Side-chain changes in a minibinder against a Weeksellaceae transposase

The target is a transposase from Weeksellaceae: MLDLKNINIGQLIKIKWEEMEIPIERTCNFLSCTEKEIDLMFESENLSTEKLLRWSKLLQYDFFRLYSQHLILYAPQGKADRVDNPSLKKTVLPQFRKHIYTKEIIYFIIELINTGAKTKLEVIHDYKIPKTTLYKWLDKYSDLAKNNIKK

The starting minibinder is: SPPWERARGLYRAAVDYQVKDFAQQNLYIEAMISIIRRAAASGDEDMRRRAVAAGRAFRDYMRRAVARVENPRERAELERTLDRLLRVLNQ

Every structure and binding outcome described here comes from computation rather than measurement.

Round 1. Arg6→Ser in binder helix 1 and Gln24→Asp in helix 2 replace residues that respectively graze target Glu104 and rest against target Ile100. Predicted binding is greatly improved, and this variant becomes the parent for further changes. Asp24 keeps the Ile100 contact and forms a salt bridge with target Lys98, although binder Arg38 loses its bridge to target Glu111. Since Ser6 remains peripheral, the new charge pair is the likelier cause.

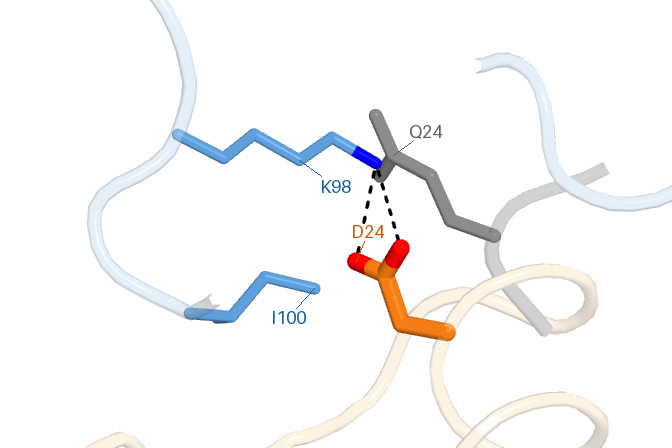
Gln24→Asp beside target Lys98 and Ile100, with the old side chain gray, the new one orange and target residues blue. In every panel, a dashed line is a polar contact in that particular model; only those that persist from model to model count as bonds in the text.

Round 2. Tyr17→Gln in helix 1 replaces a ring lying against target His99 and Ile100. Glu30→Tyr in helix 2 replaces a residue that touches target Phe108 and hydrogen-bonds to Tyr127. The variant ranks far worse. Gln17 bonds to the His99 backbone but leaves Ile100, while Tyr30 retains only Phe108. Either loss could be responsible.

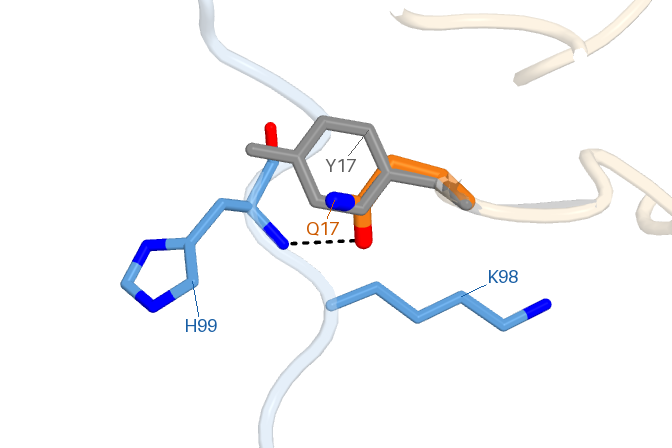
Tyr17→Gln near target Lys98 and His99, with the parent overlaid on the new pose.

Round 3. Asp16→Ile and Tyr17→Glu alter helix 1, where Asp16 skims target Gln69 and Ile72 and Tyr17 covers target His99 and Ile100. Predicted binding is reduced. Ile16 now meets Ile72, and Glu17 keeps both neighbors and bonds to the His99 backbone. Placing a charge beside nonpolar Ile100 may cost more than these contacts return.

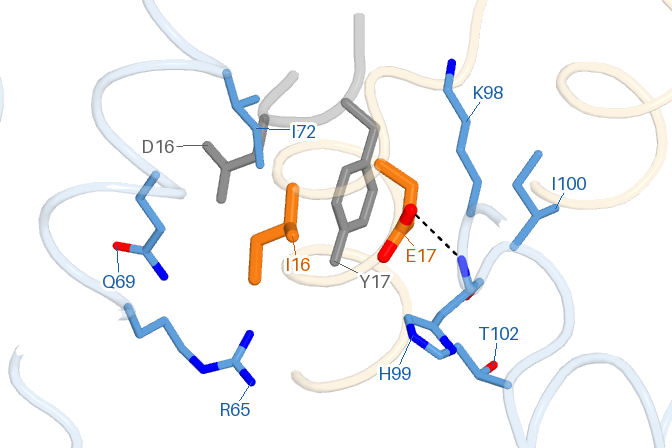
Asp16→Ile and Tyr17→Glu among target Gln69, Ile72, His99 and Ile100.

Round 4. Gln18→Ile changes a loop residue that brushes target Ile72. Tyr28→Trp changes a helix 2 residue that contacts target Ile100 and Ile105 and hydrogen-bonds to the Ile100 backbone. The pair is predicted to destabilize the complex severely. Ile18 reaches target Gln69 and Ile72, while Trp28 trades Ile100 for target Thr102. The binder shifts, weakening the packing of its Tyr17 and Asp24, perhaps because the larger ring fits poorly.

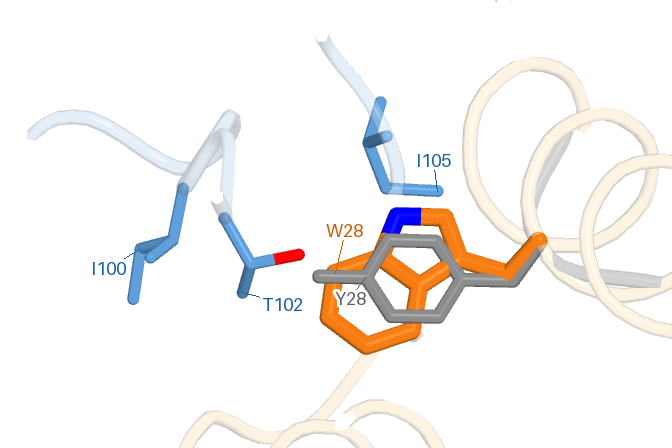
Tyr28→Trp near target Ile100, Thr102 and Ile105, with the parent overlaid on the new pose.

Round 5. Asp21→Ala removes the loop's salt bridge to target Lys98, and Tyr28→Phe removes the hydroxyl bonded to target Ile100. Predicted binding is essentially unchanged, and the parent stays. Ala21 just reaches target Gln77, and Phe28 still lies against Ile100 and Ile105. The ring's fit seems to matter more than either polar link.

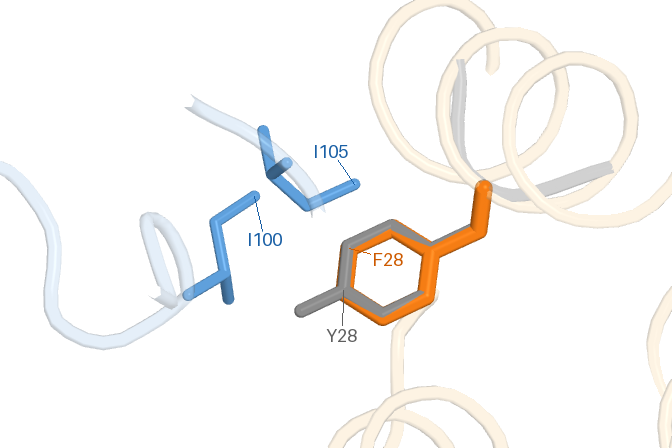
Tyr28→Phe beside target Ile100 and Ile105, with the parent overlaid on the new pose.

Round 6. Gly9→Asn and Tyr11→Ala fall in helix 1, where Gly9 grazes target Glu104 and Tyr11 has no lasting target partner. This variant ranks better and becomes the parent. Asn9 hydrogen-bonds to Glu104, while Ala11 stays out of contact. An amide donating to a carboxylate plausibly explains the gain, though neither change is tested alone.

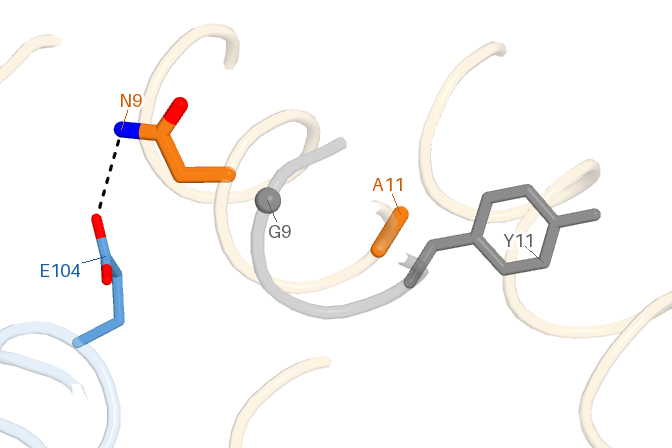
Gly9→Asn and Tyr11→Ala, shown with target Glu104.

Round 7. Leu27→Arg replaces a helix 2 residue nestled among target Tyr101, Ile105, Phe108, Ile109 and Tyr127. Arg68→Asn, in binder helix 3, replaces one that skims target Gln77. Together they are expected to reduce affinity sharply. The binder moves and its Asn68 sits clear. Arg27 hydrogen-bonds to Tyr101 and to target backbone but loses Phe108 and Ile109, suggesting that polar bonds cannot replace hydrophobic packing here.

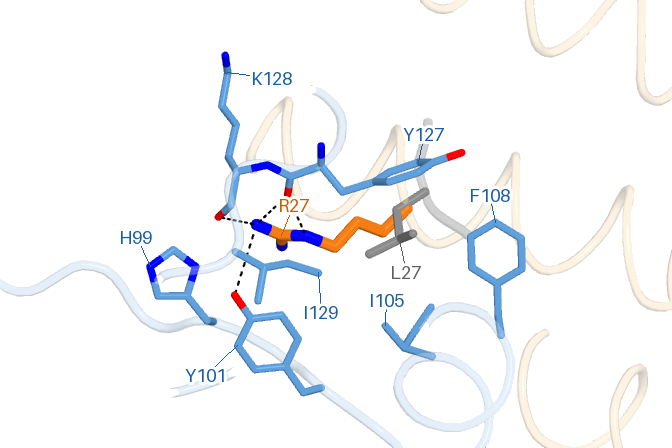
Leu27→Arg among target Tyr101, Ile105, Phe108, Tyr127 and Lys128.

Round 8. Asn26→Met and Ala31→Glu alter helix 2, where Asn26 brushes target Tyr127 and Ala31 rests on target Phe108. The result ranks far worse. Met26 remains marginal, whereas Glu31 presses against target Ile105 and Phe108. Crowding a carboxylate onto this nonpolar surface is the probable penalty.

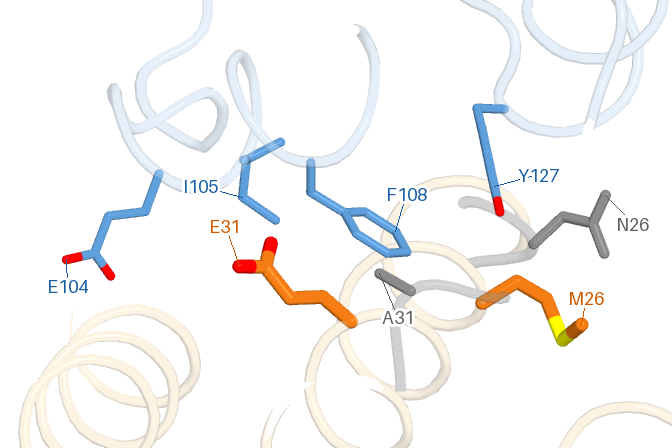
Asn26→Met and Ala31→Glu near target Ile105, Phe108 and Tyr127.

Round 9. Asp16→Thr changes a residue whose backbone bonds to target Gln69 in this parent, and Ala31→Lys replaces the methyl on target Phe108. Predicted binding is greatly reduced. Lys31 meets target Ile105 and Phe108, Thr16 loses the bond, and target Glu104 switches from binder Asn9 to Ser6. With both charges faring badly, position 31 appears to need something small and nonpolar.

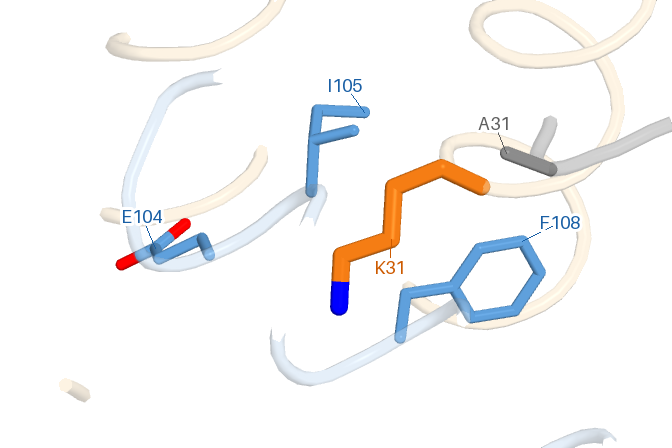
Ala31→Lys beside target Glu104, Ile105 and Phe108.

Round 10. Tyr17→Leu replaces the ring on target His99 and Ile100, and Gln18→Gly removes a side chain lightly touching target Ile72 and Leu73. The variant ranks about level with the parent and is not kept. Leu17 holds both neighbors, its backbone bonding to His99, while Gly18 grazes Ile72. Set against glutamine and glutamate, this suggests that position 17 mainly needs hydrophobic bulk.

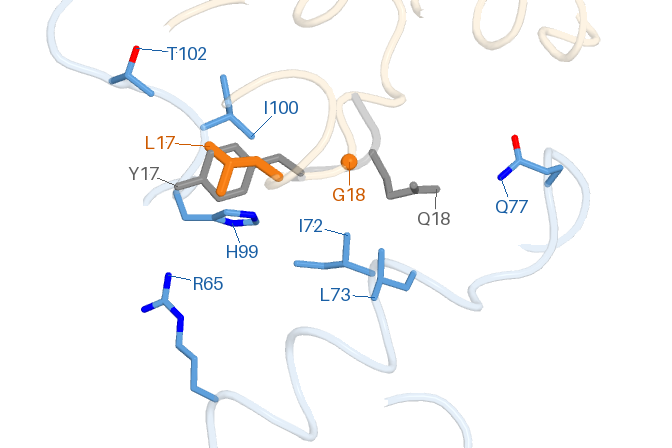
Tyr17→Leu and Gln18→Gly near target Ile72, Leu73, His99 and Ile100.

Round 11. Leu27→Val shortens the residue in the target's hydrophobic patch, and Tyr28→Phe again drops the bond to target Ile100. These changes are predicted to destabilize the complex. Val27 misses target Tyr101 and Ile109, and Phe28 touches only target Ile105. Because Phe28 is tolerated in round 5, valine's shorter reach is the stronger suspect.

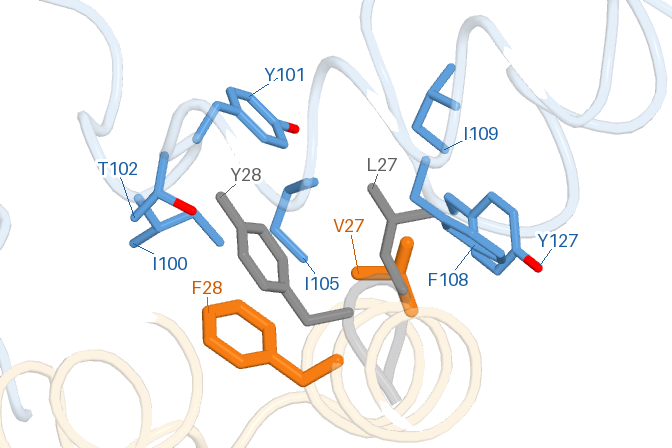
Leu27→Val and Tyr28→Phe among target Ile100, Tyr101, Ile105 and Ile109.

Round 12. Asp21→Gly removes the loop's bridge to target Lys98, and Asn26→Leu replaces the amide at the edge of target Tyr127. Predicted binding is improved, and both changes carry forward. Gly21 makes no persistent contact, but Leu26 settles against Tyr127. Covering that ring probably helps, while binder Asp24 still supplies a partner for Lys98.

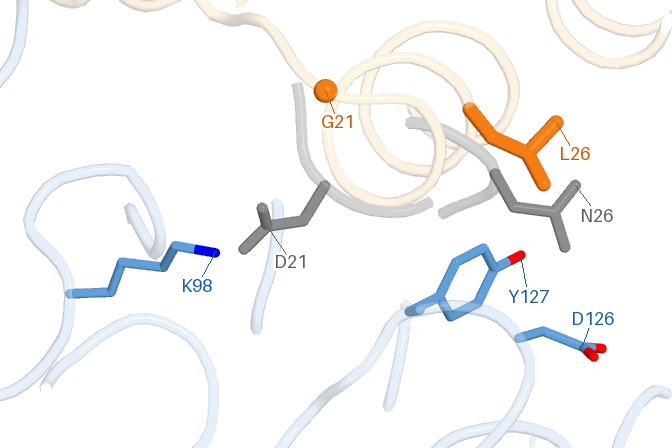
Asp21→Gly and Asn26→Leu with target Lys98, Asp126 and Tyr127.

Round 13. Lys20→Glu reverses a loop charge with no regular target partner, and Tyr28→Trp enlarges the ring on target Ile100 and Ile105. The pair ranks worse. Glu20 stays free, while Trp28 again exchanges Ile100 for target Thr102 and binder Tyr17 loses its packing on target His99. The echo of round 4 points to tryptophan being too large.

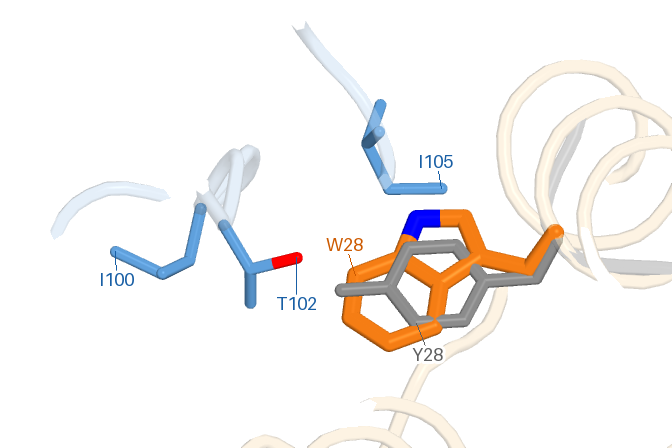
Tyr28→Trp beside target Ile100, Thr102 and Ile105, with the parent superimposed on the new pose.

Round 14. Lys20→Phe changes the same free loop position, and Ala23→Val enlarges a helix 2 residue tucked against target Tyr127 and Lys128. This is expected to reduce affinity. Phe20 finds target Pro94 and Val23 keeps both neighbors, but the binder shifts and its Leu26 leaves Tyr127. Either the branched valine or the new loop contact could be displacing it.

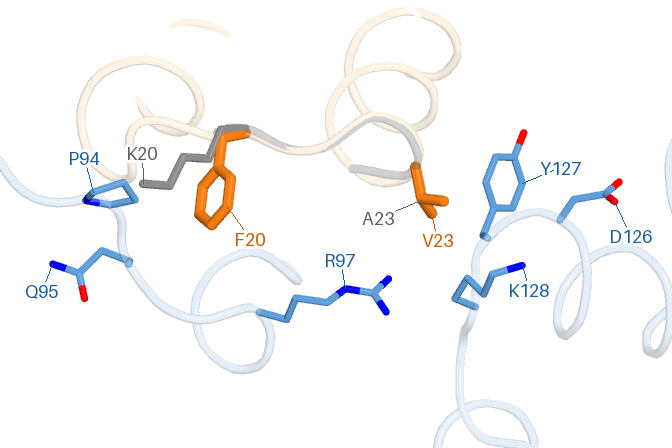
Lys20→Phe and Ala23→Val near target Pro94, Tyr127 and Lys128, with the parent overlaid on the new pose.

Round 15. Leu26→Trp and Leu27→Phe put aromatic rings in place of the leucines on target Tyr127 and the adjoining hydrophobic patch. The variant ranks far worse. No reliable binding geometry emerges, so contacts cannot explain the result, although overcrowding is possible.

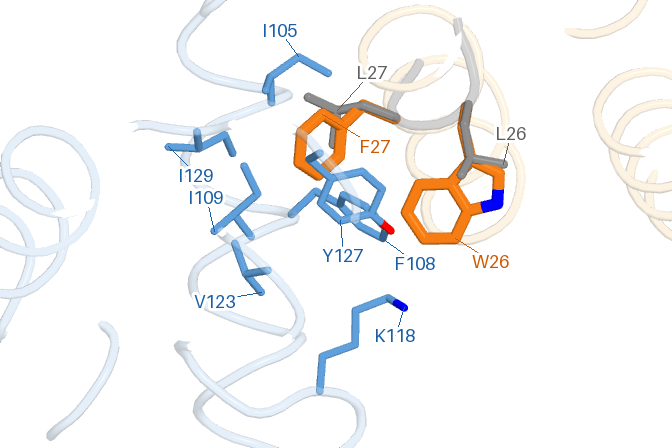
Leu26→Trp and Leu27→Phe placed on the parent's pose, near target Ile105, Phe108, Ile109 and Tyr127.

Round 16. Leu10→Phe enlarges a helix 1 residue on target Ile105, and Leu27→Ser shrinks the one filling the hydrophobic patch. Predicted binding is steeply reduced. Phe10 adds contact with target Glu104, which loses its bond to binder Asn9, and binder Ser1 bonds to target Lys103. Ser27 keeps only target Tyr127, so the vacated patch likely accounts for much of the drop.

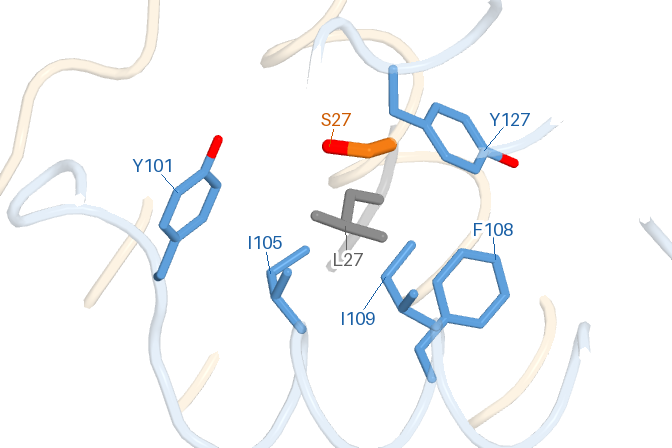
Leu27→Ser among target Tyr101, Ile105, Phe108, Ile109 and Tyr127.

Round 17. Val19→Ala trims a loop residue skimming target Ile100, and Ala23→Glu replaces the methyl against target Tyr127 and Lys128. The pair is predicted to destabilize the complex strongly. Ala19 drops out of contact, Glu23 keeps both neighbors without a salt bridge, and binder Gln18 gains target Ile72. These contacts explain little, though together with round 14 the result hints at limited room at position 23.

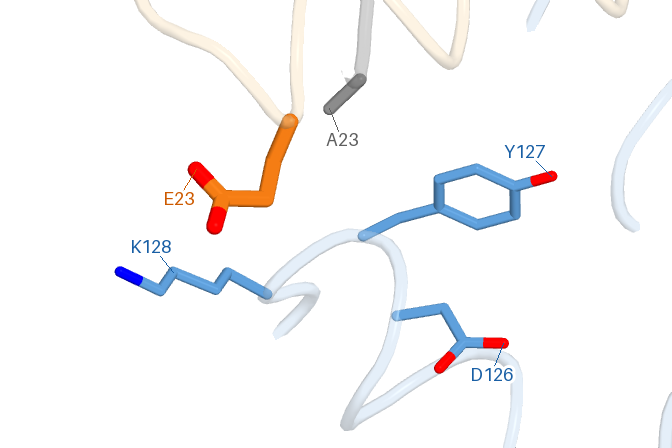
Ala23→Glu beside target Asp126, Tyr127 and Lys128.

Round 18. Asp16→Glu lengthens the residue whose backbone bonds to target Gln69, and Ser34→Asn enlarges a helix 2 residue on target Phe108. Predicted binding is about unchanged, so the parent stands. Both contacts persist, Glu16 adds a salt bridge to target Arg65, and Asn34 hydrogen-bonds to target Glu111. Such links may only repay the cost of displacing water.

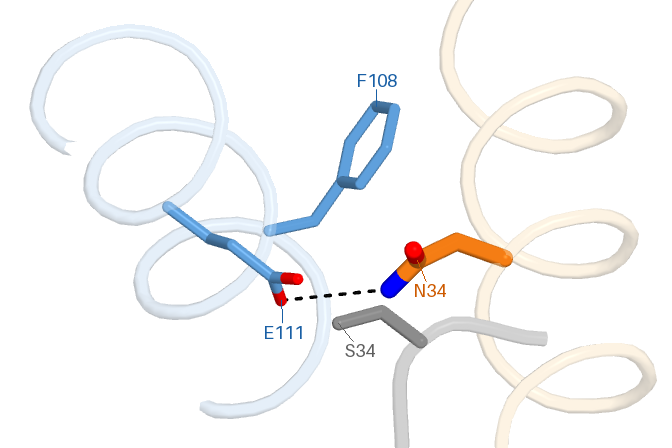
Ser34→Asn beside target Phe108 and Glu111.

The best design overall is the round 12 variant, which ranks far better than the start. It carries Arg6→Ser, Gly9→Asn, Tyr11→Ala, Asp21→Gly, Gln24→Asp and Asn26→Leu: SPPWESARNLARAAVDYQVKGFADQLLYIEAMISIIRRAAASGDEDMRRRAVAAGRAFRDYMRRAVARVENPRERAELERTLDRLLRVLNQ

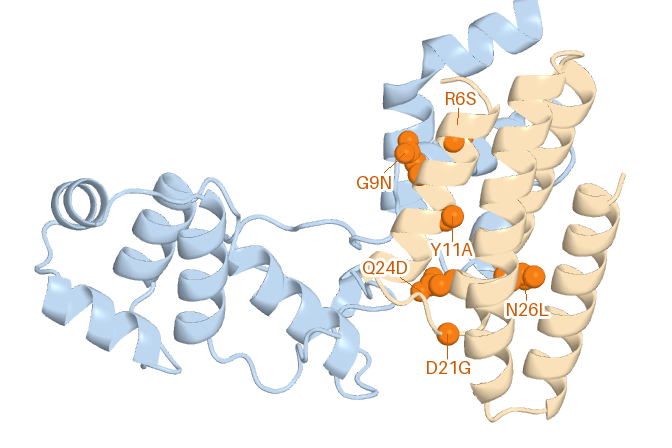
The final complex, with the target pale blue, the binder pale orange and side chains that differ from the start as orange spheres.

The predictions favor a closely fitted hydrophobic face on binder helix 2. At its center, Leu27 spans target Tyr101, Ile105, Phe108, Ile109 and Tyr127, and every variant replacing it ranks worse. Around it they favor small alanines at binder positions 23 and 31, leucine at 26, and tyrosine or possibly phenylalanine at 28. Binder position 17 suits tyrosine or leucine against target His99 and Ile100.

The favored polar partners are binder Asp24 for target Lys98, Asn9 for target Glu104, and Glu30 for target Tyr127. Because the changes come in pairs, these individual preferences remain inferences. The predictions argue against charge at binder positions 17, 23, 27 and 31, tryptophan at 28, and extra hydrogen bonds bought at the expense of central packing.